Scientist: The target is a nucleotide pyrophosphohydrolase from Lactobacillaceae: METKDVIADLINFRNERQWQEYHTLESLSRALGIEASEVEKIFLWKNSDDQLSEKDLNDLKFELADVLTYVYFMCEKMDLDPNKIVEEKLAINQNRHWKFDKEDK
The starting design is a 91-residue minibinder: GRDRERRRQREAFVNFLLPQIKYYLEENDREGLRRLFRKVVSYYLGSPDSREGRRYLRRLYKLARAYLDGGEDIDVVLEKFREVLRELVAQ

Backbone model:
Amino acid sequence: METKDVIADLINFRNERQWQEYHTLESLSRALGIEASEVEKIFLWKNSDDQLSEKDLNDLKFELADVLTYVYFMCEKMDLDPNKIVEEKLAINQNRHWKFDKEDK
Amino acid sequence: GRDRERRRQREAFVNFLLPQIKYYLEENDREGLRRLFRKVVSYYLGSPDSREGRRYLRRLYKLARAYLDGGEDIDVVLEKFREVLRELVAQ
Repeated sequence: METKDVIADLINFRNERQWQEYHTLESLSRALGIEASEVEKIFLWKNSDDQLSEKDLNDLKFELADVLTYVYFMCEKMDLDPNKIVEEKLAINQNRHWKFDKEDK
Repeated sequence: GRDRERRRQREAFVNFLLPQIKYYLEENDREGLRRLFRKVVSYYLGSPDSREGRRYLRRLYKLARAYLDGGEDIDVVLEKFREVLRELVAQ
């Protein structure tokens, strides 16, 4: 299943419930922050990944799904391909490092 | 100004949450309500298990049960949720 198909399914889910008017970028960003906080909290009182229970791993899986869901809603609203924007930023970061090293020589 | 913008943002987020609560109530999805309430309380208060966090959770659960078990009108319950959520998101 491609990312665009997942986003289409999410949009259909939203539209079936008529939630479009509530999905402002500002409100979606708050929802994203909430889910990101939940991801971090799974590791509360853990000193290593080995301490994660089977339940912890399942909870982490679905919190990551919630994080991606809100990123996809925001990207769709901005007419962005989430994979392309990651590749674009990666290229920028790689070029920044190269320019810094070149000037130092 | 800045205060007016913050109040609009908080109200917008309350309006974002209420349709989800309505959906879970109408679907009789107690676990969906529990997860949503705990996430929001945890985010604004730092922990759902603190004294204040548990106080908010009890208020939210009471409202959910008023609909699910007590037959309270959905619109009445949602307005009561709106007031509790306004307090919570203002933290």
How does it sit?

Colleague: It lays two helices against a mostly helical site. On its first helix, Phe13 covers target Ser27, Arg30 and Ile34, Phe16 nestles among target Tyr22, His23, Ser27, Ala31 and Tyr70, and Tyr23 hydrogen-bonds to target Arg17. On its second, Lys39 forms salt bridges with target Glu35, Glu63 and Asp66. All structures and outcomes here are model predictions, so experiments could tell a different story.

Scientist: With Tyr23Met and Tyr43Leu in the binder, is binding tightened or loosened?

Colleague: Greatly loosened, by the prediction. Tyr23 lay against target Arg17 and Trp19, and Tyr43, on the second helix, against target Ile34. With both rings replaced, the binder has no reliable placement, and either mutation could be responsible.

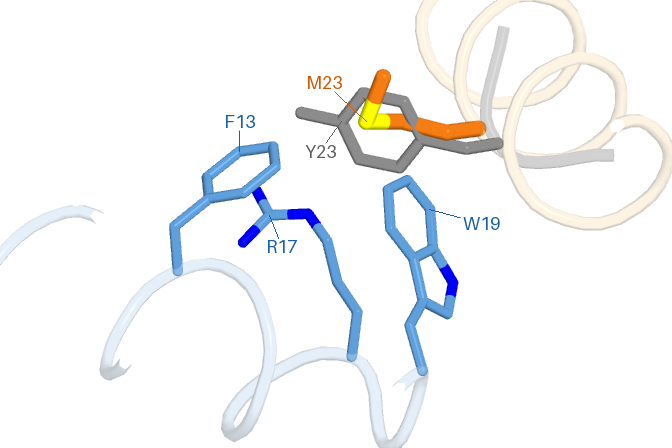
Tyr23Met near target Arg17 and Trp19, with the old side chain gray, the new one orange and target residues blue. Each close-up shows one of several predicted models, with close polar atoms joined by dashes; some don't hold up in repeat predictions, and the text doesn't count them.

Scientist: Tell me plainly whether Phe16Ser with Lys39Tyr helps or harms.

Colleague: It harms predicted binding badly, leaving the docking uncertain. Serine is too small to cover the surface Phe16 did, and tyrosine brings no positive charge to the target's acidic patch. Both losses may matter.

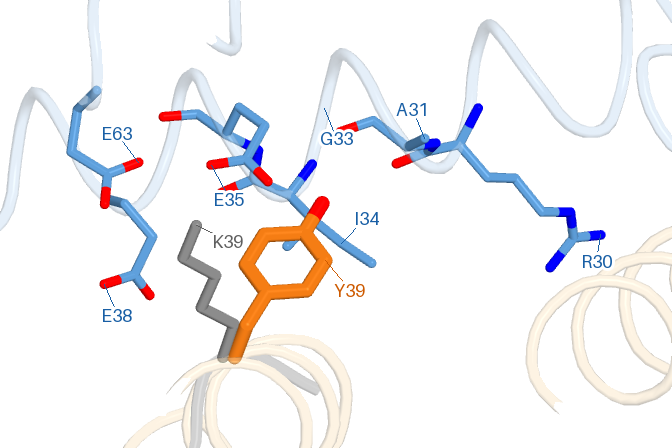
Lys39Tyr overlaid on the earlier pose, near target Glu35, Glu38 and Glu63.

Scientist: How would binding shift with Phe16Trp and Tyr43Phe?

Colleague: It would likely weaken. Both positions stay aromatic, but the ring by target Tyr22 grows and the one by target Ile34 loses its hydroxyl. No dependable complex emerges to show which matters.

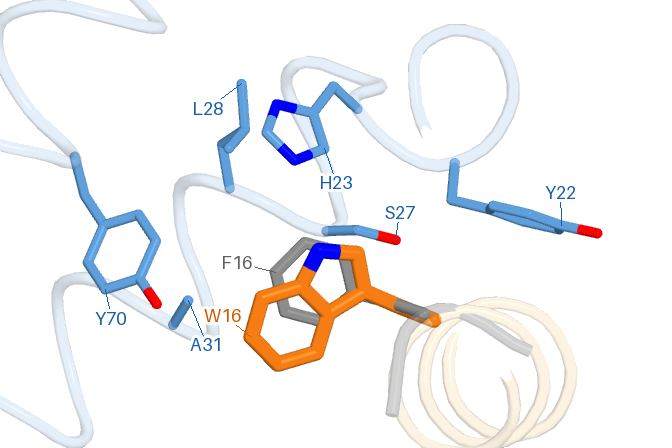
Phe16Trp among target Tyr22, His23, Ser27 and Tyr70.

Scientist: Is the mutant with Tyr44Phe and Gly46Asp a stronger binder than the running best?

Colleague: No, it is predicted to be weaker. Position 44, on the second helix, only grazes target Arg30 with either ring, and loop position 46 makes no lasting contact before or after. The contacts don't explain the decline.

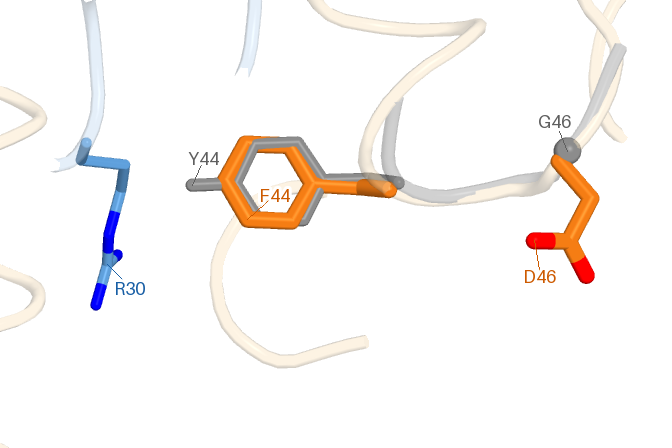
Tyr44Phe and Gly46Asp, with target Arg30.

Scientist: Gain, loss or no change from Phe16Asn and Lys39Glu?

Colleague: A large predicted loss, with no settled binding mode. Asparagine puts a small polar group where a ring met target Tyr22 and Tyr70. Glutamate reverses the charge facing target Glu35, Glu63 and Asp66, plausibly turning attraction into repulsion.

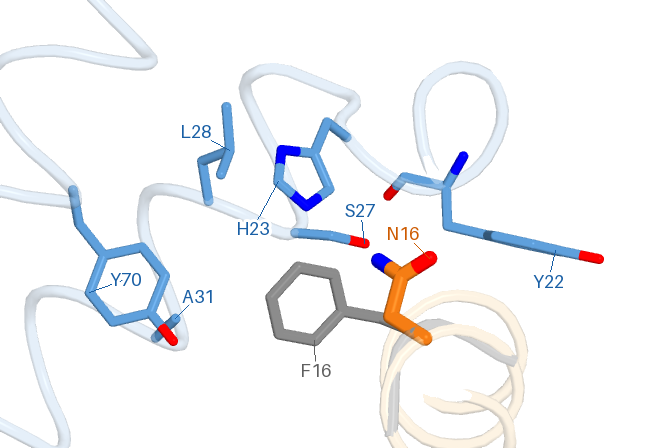
Phe16Asn overlaid on the earlier pose, near target Tyr22, Ala31 and Tyr70.

Scientist: What is the expected outcome of Ala12Asn and Phe16His?

Colleague: Probably diminished binding. Ala12, on the first helix, only brushed target Ser27. Histidine keeps a ring at 16, but a smaller, more polar one, which may suit that surface less. The mutant's position is too uncertain to tell.

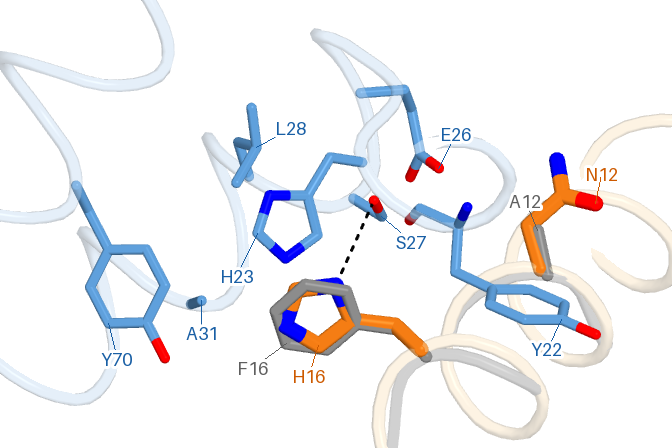
Phe16His and Ala12Asn near target Tyr22, Glu26 and Ser27.

Scientist: With Phe16Trp and Gln20Arg, does binding tighten or loosen?

Colleague: It loosens, going by the model. Trp16 keeps most of phenylalanine's neighbors but loses target His23. Arg20, a turn along the helix, touches target Trp19 as glutamine did and hydrogen-bonds to that histidine. Binder Tyr44 gains a hydrogen bond to target Arg30, while binder Asn15 leaves target Tyr22. Extra hydrogen bonds evidently don't guarantee a better design.

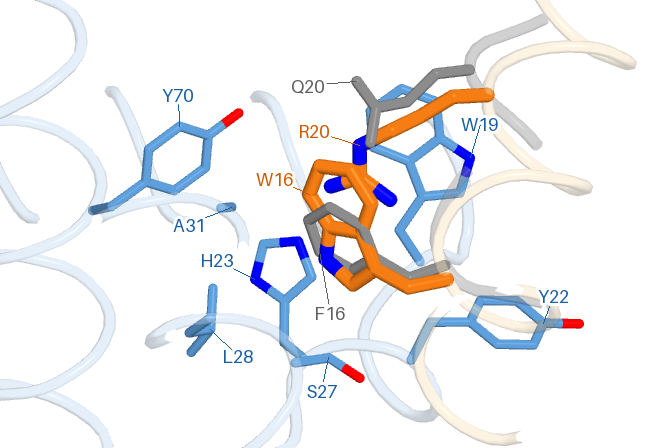
Phe16Trp and Gln20Arg near target Trp19, Tyr22 and His23.

Scientist: Do Ala12Glu and Leu63Pro help or harm?

Colleague: They help predicted binding, and this mutant becomes the running best. The contacts offer little explanation. Glu12 lands near the like-charged target Glu26, and position 63, on the binder's third helix, has no steady contact as either residue. Binder Tyr43 does pick up target Ser37, while binder Asn15 loses target Tyr22.

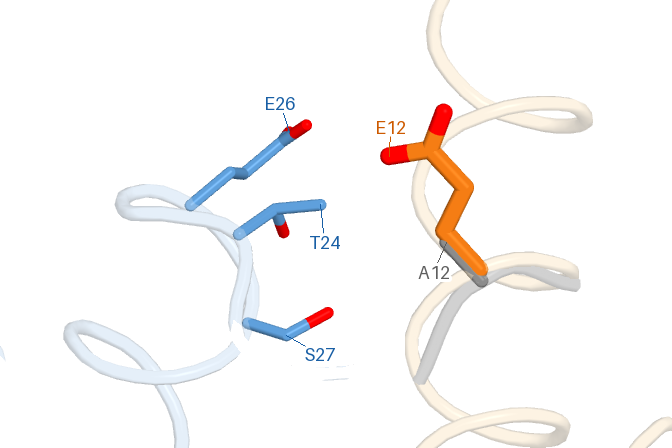
Ala12Glu near target Thr24, Glu26 and Ser27.

Scientist: What would Phe13Asp and Lys39Val do to binding?

Colleague: It would likely weaken sharply, and the model cannot place the binder with confidence. Aspartate offers charge where a ring covered the greasy target Ile34, and valine is short and neutral where lysine reached the target's carboxylates.

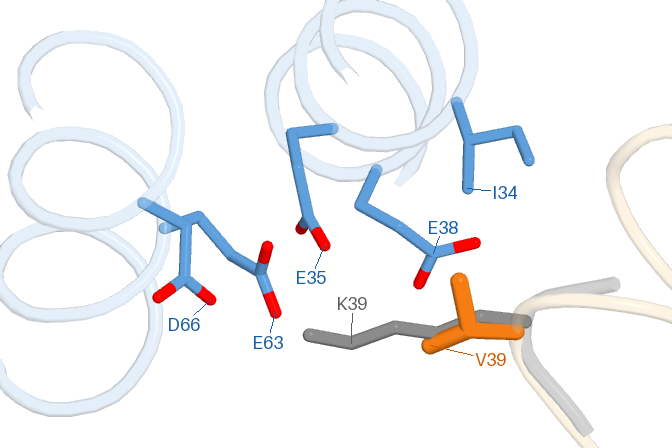
Lys39Val overlaid on the earlier pose, near target Glu35, Glu63 and Asp66.

Scientist: Does the mutant with Glu12Asp and Phe16Val bind more strongly than the running best?

Colleague: No, far more weakly in the prediction, with no trustworthy docking. Aspartate shortens the acid that lay near target Glu26. Valine is hydrophobic, but may lack the ring's reach toward target Tyr22, His23 and Ala31, and it suits helices less.

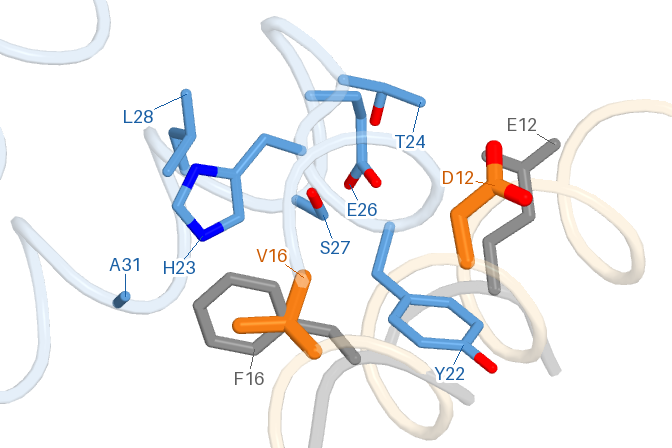
Phe16Val and Glu12Asp near target Tyr22, Glu26 and Ala31.

Scientist: Gain, loss or no change from Pro19Ala and Tyr23Met?

Colleague: A predicted gain, and both carry forward. Ala19 keeps proline's contacts with target Trp19 and Tyr22, and may let the first helix form more regularly. Met23 still lies against target Arg17 and Trp19, without the hydrogen bond. Binder Asn15, Phe16 and Lys39 now reach target Tyr22, Tyr70 and Ile34, respectively. Binder Glu12 moves clear of target Glu26, though Lys39 loses its bridge to target Glu63. So methionine at 23 is tolerable, at least in this company.

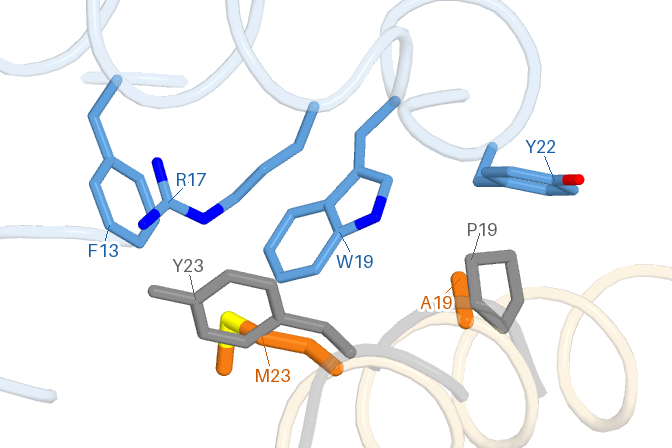
Tyr23Met and Pro19Ala near target Arg17, Trp19 and Tyr22.

Scientist: What should we expect from Ala19Trp and Ser42Asp?

Colleague: Probably much diminished binding. The new tryptophan keeps alanine's neighbors and hydrogen-bonds to the backbone of target Arg17. On the second helix, Asp42 trades serine's hydrogen bond with target Lys41 for a salt bridge, but sits close to target Glu38. Binder Lys39 also lies less snugly against target Glu35. Repulsion or added bulk may outweigh the new bonds.

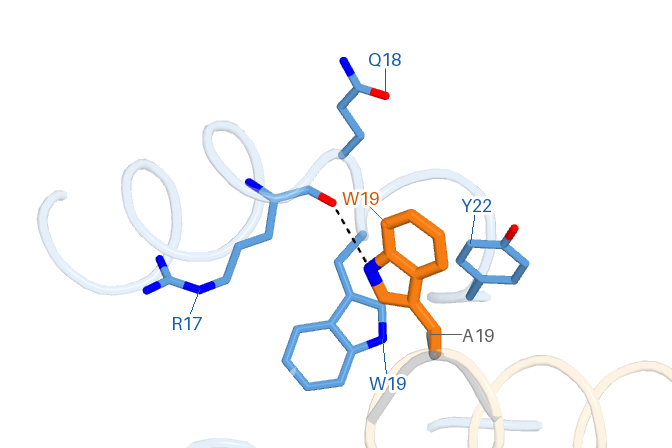
Ala19Trp near target Arg17, Trp19 and Tyr22.

Scientist: With Ala19Arg and Met23Arg, is binding tightened or loosened?

Colleague: Much loosened, by the look of the prediction. Arg19 keeps target Tyr22 but loses target Trp19. Arg23 retains methionine's contacts while bringing positive charge beside target Arg17, a plausible penalty. Binder Phe16 loses target Tyr70, and binder Lys39 gives up target Ile34 while regaining its bridge to target Glu63.

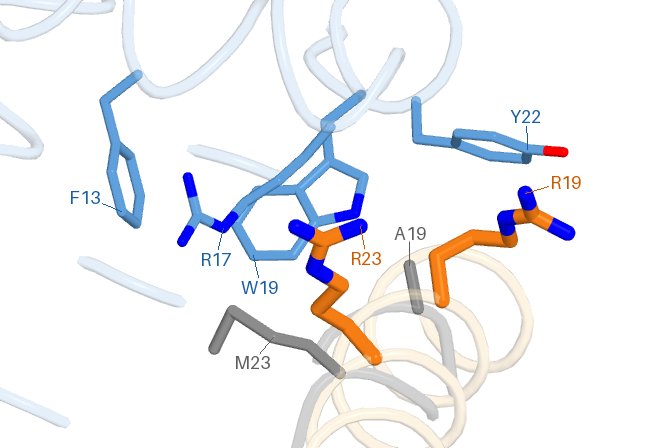
Met23Arg and Ala19Arg near target Arg17, Trp19 and Tyr22.

Scientist: Plainly, do Phe13Asn and Met23Tyr help or harm?

Colleague: They do great harm to predicted binding. Tyr23 restores the hydrogen bond to target Arg17, but Asn13 only skims target Ser27 and Arg30, abandoning target Ala31 and Ile34. Binder Phe16 and Tyr43 lose target Tyr70 and Ser37, and binder Glu12 nears target Glu26 again. I suspect the lost hydrophobic cover at 13, though this pair cannot isolate it.

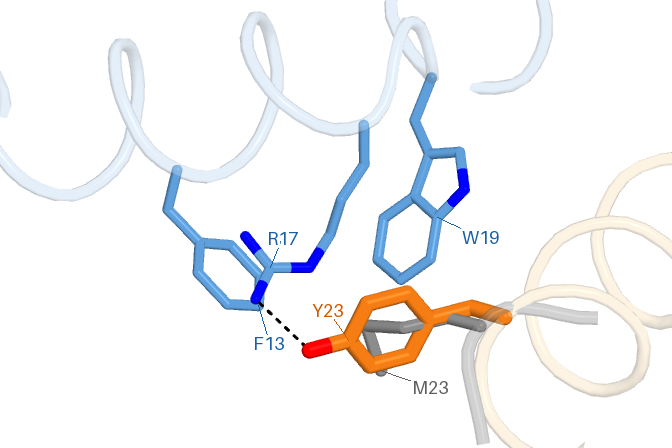
Met23Tyr near target Phe13, Arg17 and Trp19.

Scientist: How would binding shift if the binder took on Lys39His and Ser42Trp?

Colleague: It would likely weaken a great deal. His39 hydrogen-bonds to target Glu38 but loses target Ile34 and the bridge to target Glu35. Trp42 rests against target Lys41 without serine's hydrogen bond, and binder Tyr43 slips off target Ser37. These rings seem a poor match for such a charged stretch.

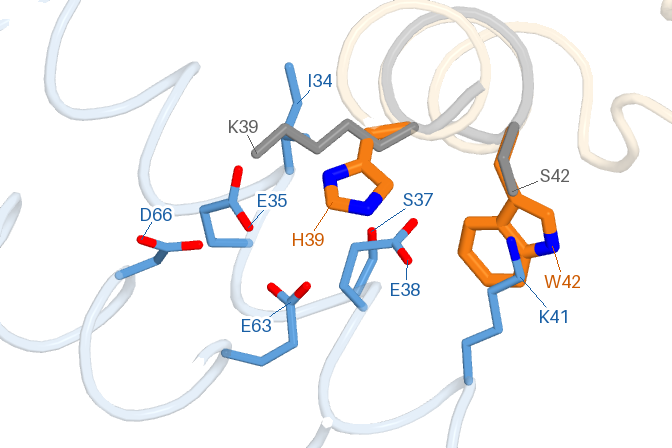
Lys39His and Ser42Trp near target Glu35, Glu38 and Lys41.

Scientist: Is the mutant with Met23Tyr and Gly32Glu stronger than the running best?

Colleague: Yes, it is predicted to be stronger, and it takes over. Tyr23 keeps methionine's contacts and adds the hydrogen bond to target Arg17. Position 32 has no steady target contact either way, though glutamate may stabilize the second helix better than glycine. Binder Ala19 loses target Trp19, and binder Lys39 loses target Ile34. The credit can't be divided, but the result strengthens the suspicion against Phe13Asn.

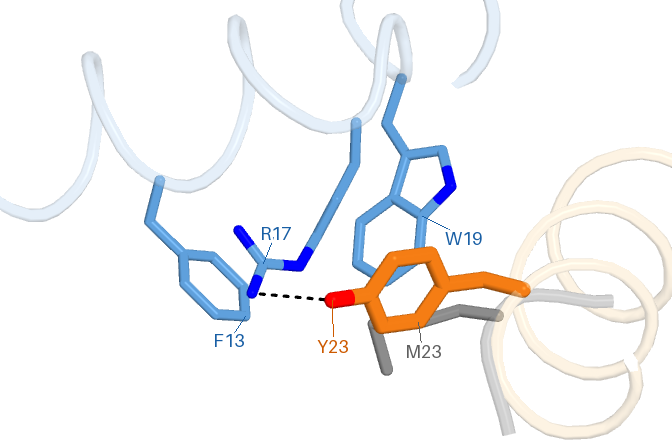
Met23Tyr beside target Arg17 and Trp19.

Scientist: Gain, loss or no change from Phe13Leu and Lys39Arg?

Colleague: A large computed loss, with no convincing placement. Leucine keeps the hydrophobic character facing target Ala31 and Ile34, and arginine keeps the charge facing target Glu35. That suggests shape matters too, at one position or both.

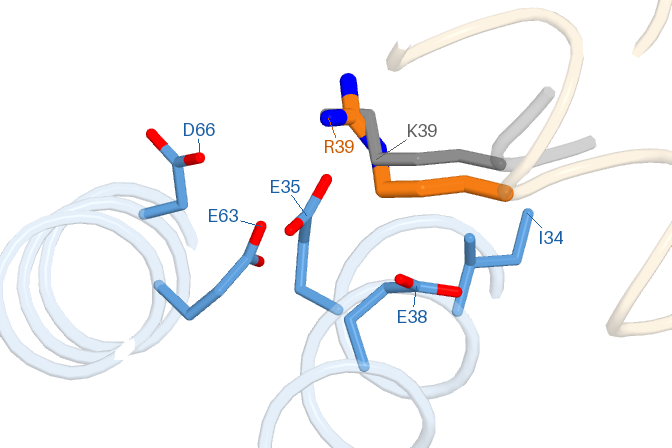
Lys39Arg near target Glu35, Glu38, Glu63 and Asp66.

Scientist: What is the expected outcome of Gln9Tyr and Arg10Tyr?

Colleague: Probably diminished binding. Early in the first helix, Tyr9 touches target Glu26 as glutamine did, and Tyr10 lies against target Arg30, which arginine only grazed. The contacts don't account for the drop.

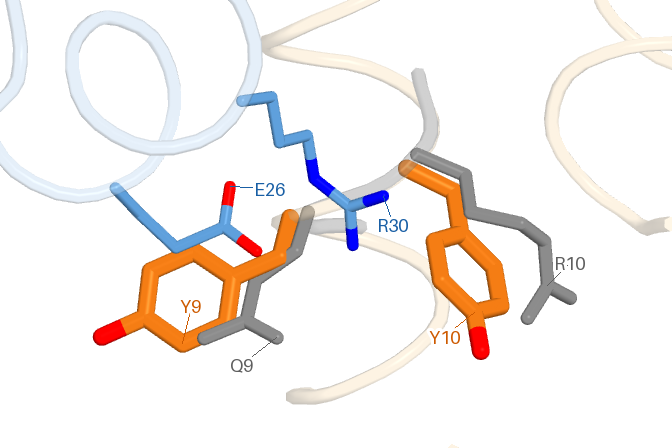
Gln9Tyr and Arg10Tyr near target Glu26 and Arg30.

Scientist: Which design comes out best overall?

Colleague: The one carrying Ala12Glu, Pro19Ala, Gly32Glu and Leu63Pro, with tyrosine restored at 23. It has a confidently modelled interface and is predicted to bind far better than the start. Its sequence is: GRDRERRRQREEFVNFLLAQIKYYLEENDREELRRLFRKVVSYYLGSPDSREGRRYLRRLYKPARAYLDGGEDIDVVLEKFREVLRELVAQ

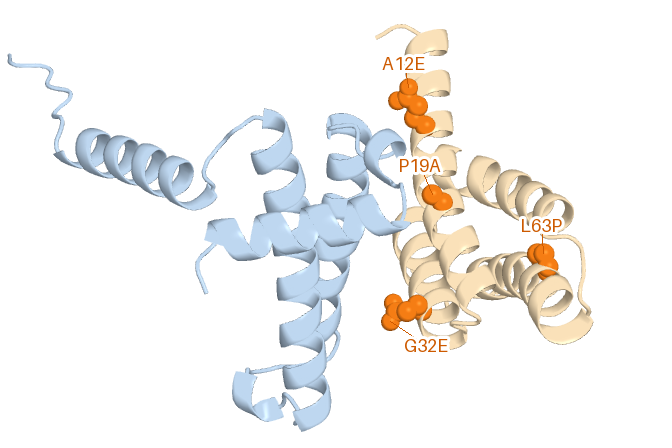
The whole final complex, with the target pale blue, the binder pale orange and side chains that differ from the start as orange spheres.

Scientist: So what does this target want from a binder?

Colleague: On the binder's first helix, the predictions favor Phe13 over target Ala31 and Ile34, and Phe16 among target Tyr22, His23 and Tyr70. They favor a small residue at 19, and tyrosine at 23 against target Arg17 and Trp19, with methionine tolerated.

On the second helix, they favor positive side chains facing the target's acids. In the final design, Lys39 pairs with target Glu35, and Arg35 with target Glu63 and Asp66. Binder Ser42 hydrogen-bonds to target Lys41, and binder Tyr43 covers target Gly33, Ile34 and Ser37.

The mutations came in pairs, so individual effects remain inferences. Still, every mutant replacing Phe13, Phe16 or Lys39 is predicted to bind worse, even with similar side chains. The predictions also argue against large residues at 19, positive charge at 23, and aspartate or tryptophan at 42.